# A nanobody against an Hfq-related protein

The target is an Hfq-related domain-containing protein from Synechococcales. All structures and effects on binding described here are computed, not measured.

Target sequence: MGSSPDRRSADLDTSQPGVRQIQAWIRAELPLSLQLSNGSNLSGRPLWIDPCFLAVEPEPGASPVLINRDAIVLLRSLA

Starting nanobody: QVQLQESGGGVVGPGGSLRLACAFSGRTSGLFVVAWFRQTPGEERDFVAAIVLYNDRTSYGDFVEGRFTITRDNAKNTVNLQMNFLKPEDTADYYCAAVRWGGPGGEYDYWGQGTQVTVSS

Here is the predicted structure of the unmutated complex.
Amino acid sequence: MGSSPDRRSADLDTSQPGVRQIQAWIRAELPLSLQLSNGSNLSGRPLWIDPCFLAVEPEPGASPVLINRDAIVLLRSLA
Amino acid sequence: QVQLQESGGGVVGPGGSLRLACAFSGRTSGLFVVAWFRQTPGEERDFVAAIVLYNDRTSYGDFVEGRFTITRDNAKNTVNLQMNFLKPEDTADYYCAAVRWGGPGGEYDYWGQGTQVTVSS
């Protein structure tokens, strides 16, 4: 019965308002628009978020795109 | 390529109603958001309403205050904006805009030419 409170760096930090906002968009299935640090843009349906990545479905039935959260310059809902 | 065409604008008295339509054609099977914006000369566009085509969720700008309703008609490839209780402040050019799956992302990629709504006092 191990404990891993010292492993919290692997956990999503829901005390952050930005994380809670993204989780709300995921639950509502609202389409997002992302501007990435390399200058590219992506939009689609958000699927999940973890400490490192935001997963987005860019087209119906396509494999998810995992976006490094550190690469996101701007993130907004399209609806 | 997607083409958007607005219709239904016109002149109406305060408290009146108008119904705007946005017809879309071309590669429309991939559209996933359709929205209405409005603009008065010298100002930035204001968000009016949006409908998410994969779950029919709707959203409205704060100034709408329950007066407008966005709906879709898949059979006609249209999205409509029913505007009730119109005020002089609603006078603007109204634009339909859309986002397509697999598009460049970042913003609404497709825009109509606009339809003028004038609410005369």

Residues are numbered sequentially along each chain, without an antibody numbering scheme. The nanobody's CDR2 lies against the target's Ala28 to Pro31, with Phe32 and Val33 of CDR1 also meeting that proline. CDR3 reaches the target's strand residues Ser33 and Gly44, its Pro58 to Pro60 loop, and Leu78. Each mutant is made from the incumbent, the best design so far, and compared with it.

## Y54R and G106M

In CDR2, Tyr54 hydrogen-bonds to the backbone of target Glu29 and rests against Glu29, Pro31 and Arg45. The backbone of CDR3's Gly106 bonds to target Ser33. Together, the substitutions produce far weaker predicted binding. The mutant finds no reliable pose. Arginine may be repelled by target Arg45, but either change could be responsible.

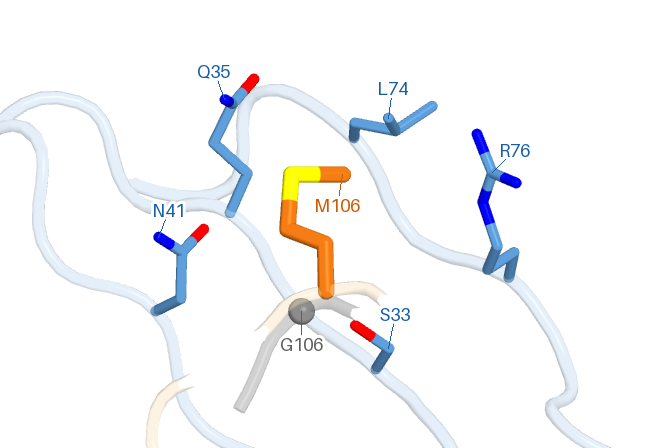
G106M near target Ser33, Asn41 and Arg76, with the old side chain gray, the new one orange and target residues blue. Throughout, dashed lines are the polar contacts of just the one model drawn; the text counts only contacts that most of the models share.

## N55H

Asn55 of CDR2 hydrogen-bonds to the backbone of target Glu29. The N55H mutant is predicted to perform about on par with the incumbent and is not retained. Histidine preserves the bond and leans on Glu29, suggesting that either polar side chain serves.

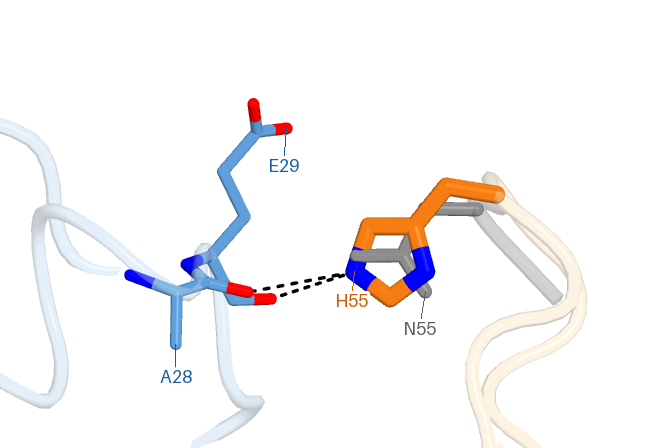
N55H beside target Ala28 and Glu29.

## G102F

Gly102 of CDR3 only grazes target Pro58 and Glu59. With G102F introduced, predicted affinity falls. No dependable pose emerges, perhaps because the loop needs glycine's flexibility or has no room for a ring.

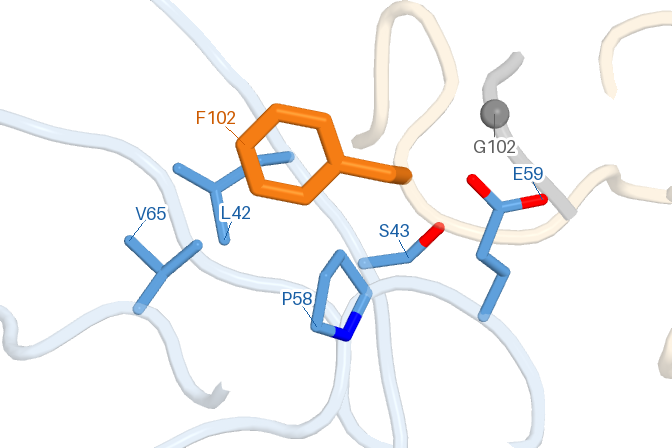
G102F near target Ser43, Pro58 and Glu59.

## V52S

Consider V52S, which replaces a CDR2 valine lying against target Pro31. Predicted affinity is sharply lowered, and the binder's placement becomes uncertain. Serine, smaller and polar, probably makes a poor partner for the nonpolar proline ring.

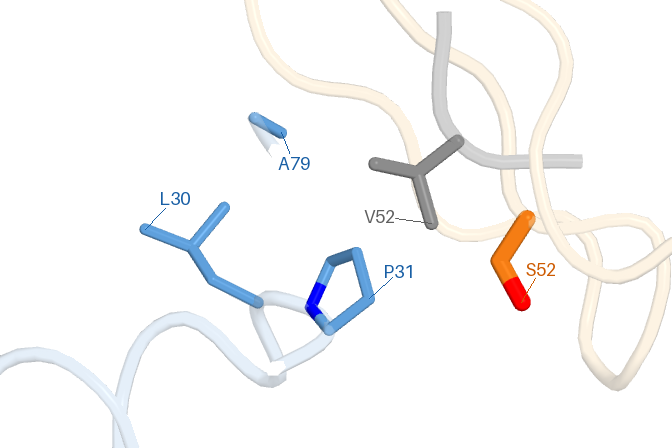
V52S with target Leu30, Pro31 and Ala79.

## R57A and W101Y

Arg57 of CDR2 bonds to the backbone of target Ala28 and contacts Ala28 and Leu30. Trp101 of CDR3 covers target Gly44 and Pro58 to Pro60. The pair leaves predicted binding essentially unaltered, so the incumbent stays. Alanine makes no lasting contact, while tyrosine still covers the loop. Arginine's bond appears dispensable, and a smaller ring may suffice at 101.

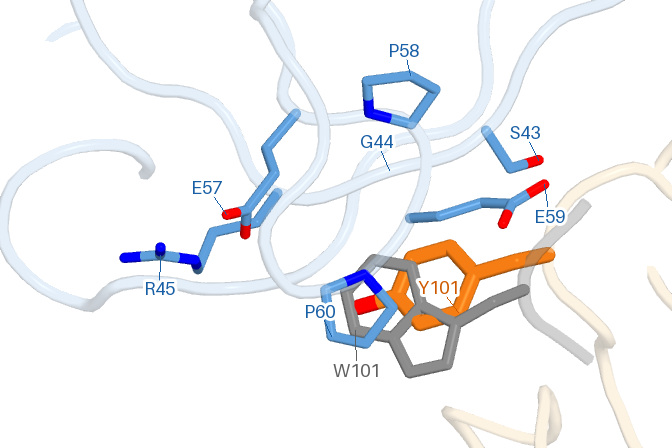
W101Y with target Gly44, Pro58, Glu59 and Pro60.

## F32L and R57F

Phe32 of CDR1 touches target Pro31 and Leu78, and Arg57 meets target Ala28 and Leu30. This mutant is predicted to outperform the incumbent and replaces it.

Leu32 sits against target Pro31 and Ser43, and Phe57 against target Leu30 and Ala79, a nonpolar patch that plausibly suits a ring better than a charge. In CDR3, the Arg100 backbone gains a bond to target Ser43, and Trp101 extends to target Arg45 and Glu57. Neither substitution can be credited alone.

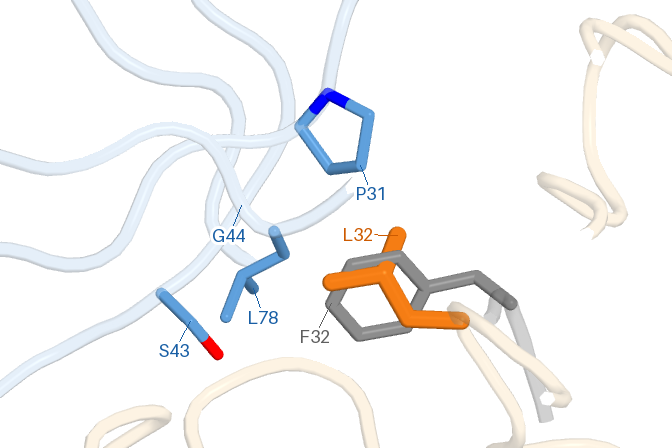
F32L among target Pro31, Ser43, Gly44 and Leu78.

## V52K

Val52 still rests on target Pro31. With lysine introduced, predicted affinity drops steeply, and no convincing pose is found. As with serine, a compact hydrophobic contact is probably lost, and here a charge may be buried too.

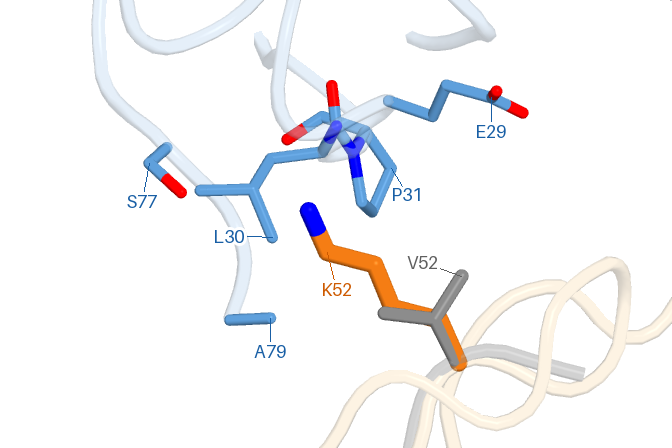
V52K, laid onto the earlier design's pose, near target Leu30, Pro31 and Ala79.

## Y54N and G105S

These substitutions replace Tyr54, which contacts target Glu29, Pro31 and Arg45, and CDR3's Gly105, which just brushes target Ser33 and Leu78. Predicted affinity is greatly lowered. The complex has no well-defined arrangement. Asparagine lacks tyrosine's broad face, a plausible cause, although Ser105 may contribute.

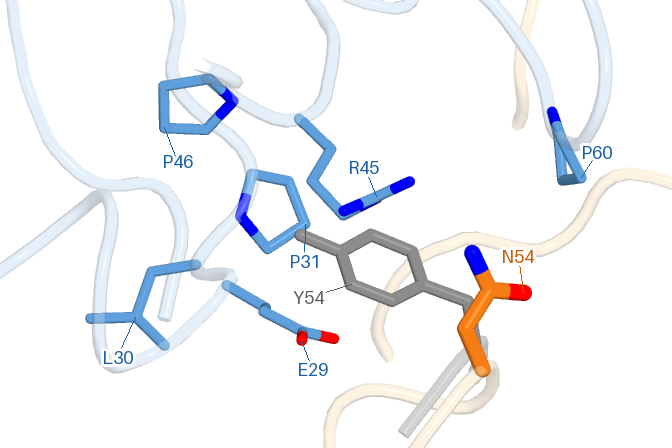
Y54N near target Glu29, Pro31 and Arg45.

## L32F and G106S

Leu32 contacts target Pro31 and Ser43, while Gly106 now scarcely meets target Ser33. The pair produces little change in predicted binding and is not carried forward. Phe32 keeps only Pro31, and Ser106 reaches target Asn41. The contacts recently gained by Arg100 and Trp101 disappear, hinting that they depend on leucine, though they may matter little or be offset by the serine.

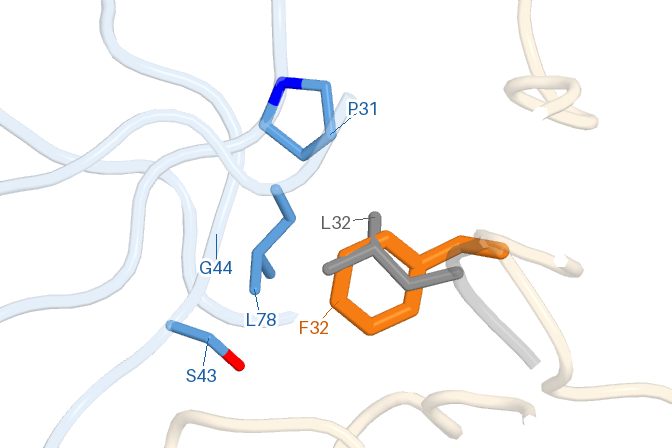
L32F with target Pro31, Ser43, Gly44 and Leu78.

## G103I

Gly103 of CDR3 hydrogen-bonds through its backbone to target Ser43. The G103I mutant is predicted to perform better and becomes the incumbent.

Isoleucine gives up that bonding and settles against target Leu42. The Gly105 backbone now pairs with that of target Asn41, and Gly106 bonds to target Ser43 and Arg76. A hydrophobic anchor seems to reseat the loop along the strand.

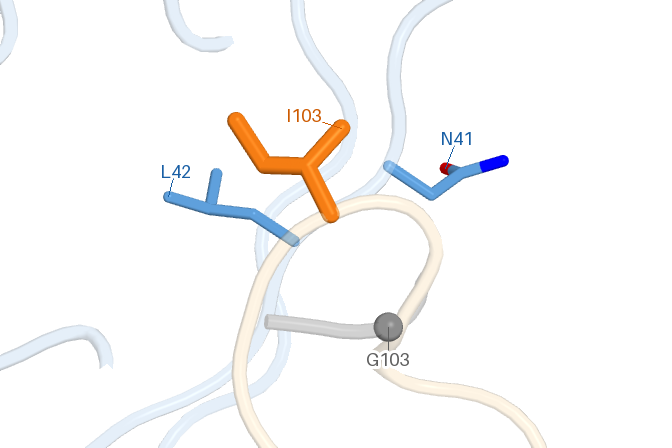
G103I near target Asn41 and Leu42, with the old binder laid onto the new pose.

## V99Y and G106Y

Val99 of CDR3 touches target Leu78, and the Gly106 backbone bonds to target Ser33, Ser43 and Arg76. With both tyrosines introduced, predicted affinity falls a long way.

Yet Tyr99 bonds to target Ser33, and Tyr106 spreads over target Ser33 to Gln35, Leu74 and Arg76. Meanwhile Leu32 and Arg100 lose target Ser43, and Phe57 loses target Ala79. The added bulk may displace the binder, so a larger footprint need not mean a better fit.

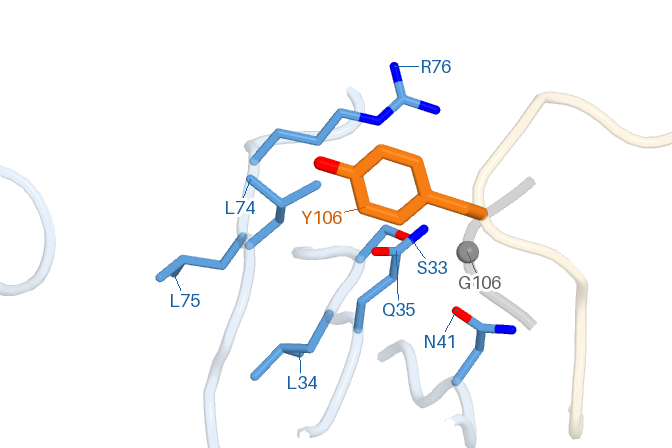
G106Y with target Ser33, Leu34, Gln35, Leu74 and Arg76.

## P104S

Consider Pro104 of CDR3, in only faint contact with target Asn41. Serine here raises predicted affinity, and the mutant takes over as incumbent.

Ser104 pairs backbone to backbone with target Asn41 and bonds to target Ser43, while Arg100, Gly105 and Gly106 surrender bonds to those residues. Unlike proline, serine has a backbone NH to donate, which may allow a better fit to the strand.

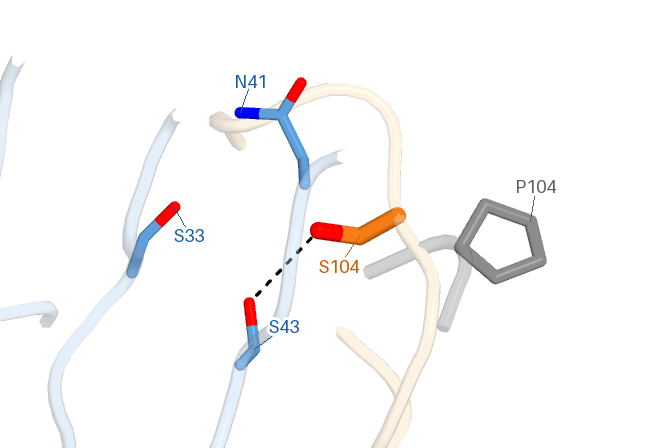
P104S with target Ser33, Asn41 and Ser43.

## Y54G

Y54G removes the side chain that bonds to target Glu29 and covers target Pro31 and Arg45. It produces much weaker predicted binding, with no trustworthy pose. This isolated change suggests that losing tyrosine could suffice to explain both earlier mutants at this position.

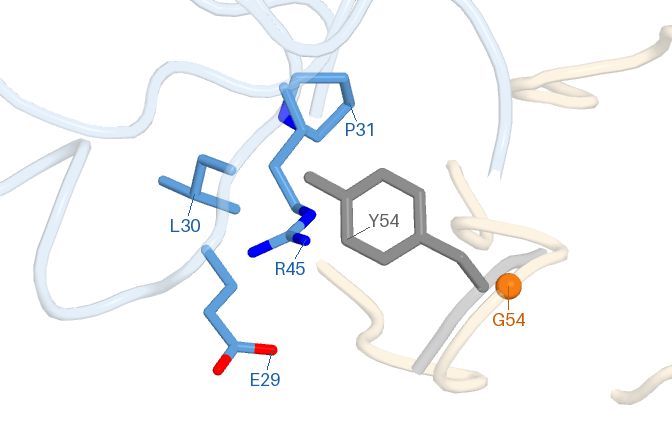
Y54G with target Glu29, Leu30, Pro31 and Arg45.

## E107V

Glu107 of CDR3 forms a salt bridge with target Arg76. The E107V mutant is predicted to perform better than the incumbent and succeeds it.

Valine lies against target Ser33, and the Gly106 backbone gains a bond to target Asn41. Exposed salt bridges often yield little because both charges must shed water, so closer seating of the loop may be worth more.

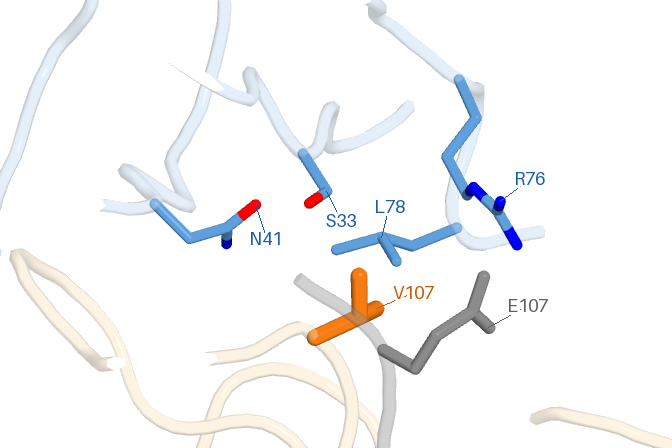
E107V among target Ser33, Asn41, Arg76 and Leu78.

## L32N

Leu32 now nestles against target Pro31, Ser43 and Gly44. With asparagine introduced, predicted affinity falls heavily. Asn32 hardly reaches those residues, and new CDR3 contacts elsewhere do not compensate. Since leucine and phenylalanine are both accommodated, hydrophobic bulk is the likely requirement.

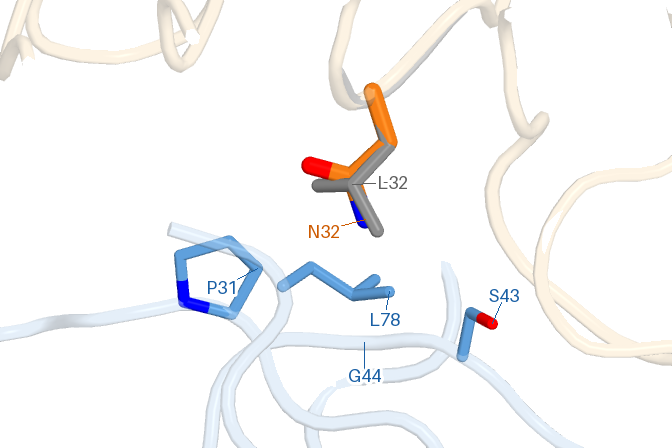
L32N with target Pro31, Ser43, Gly44 and Leu78.

## V52E

Consider glutamate in place of Val52, the partner of target Pro31. Predicted affinity is far lower, and the binder has no settled position. Acidic, basic and small polar replacements all fare badly, pointing to a need for nonpolar contact.

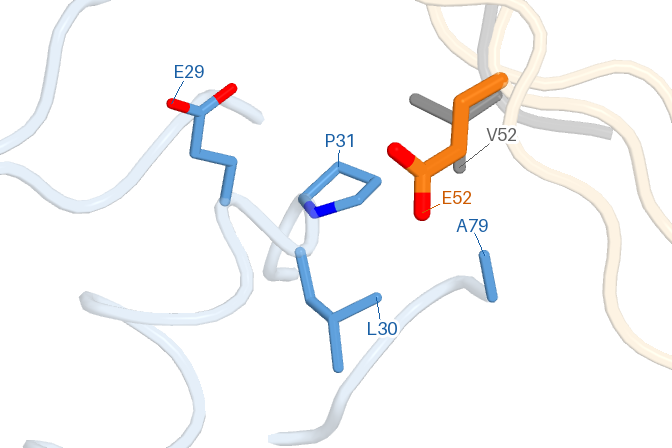
V52E near target Glu29, Leu30, Pro31 and Ala79.

## The resulting design

The best design is the E107V mutant, which also carries F32L, R57F, G103I and P104S. Its modelled interface is well defined, and it is predicted to bind far better than the starting nanobody.

Final sequence: QVQLQESGGGVVGPGGSLRLACAFSGRTSGLLVVAWFRQTPGEERDFVAAIVLYNDFTSYGDFVEGRFTITRDNAKNTVNLQMNFLKPEDTADYYCAAVRWGISGGVYDYWGQGTQVTVSS

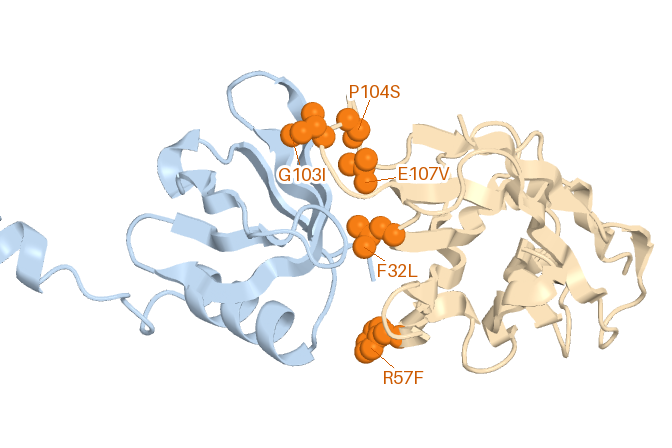
The final complex, with the target pale blue, the binder pale orange and side chains that differ from the start as orange spheres.

## What this target wants

The predictions favor a hydrophobic grip around target Pro31: leucine or possibly phenylalanine at binder position 32, valine at 52, and tyrosine at 54, which also bonds to target Glu29. Polar Asn55 or His55 supplies another bond there. Phe57 suits target Leu30 and Ala79, although its benefit is seen only alongside Leu32.

In CDR3, they favor Val99 on target Leu78, an aromatic residue at 101 over the target's Pro58 to Pro60 loop, and glycine at 102. Hydrophobic Ile103 meets target Leu42, Ser104 offers its backbone to target Asn41, and compact Val107 is preferred to a salt-bridging glutamate.

They disfavor polar or charged residues at 52, asparagine at 32, loss of Tyr54 and a ring at 102. Bulk at 99 and 106 is also suspect, though those substitutions were tried only in combination.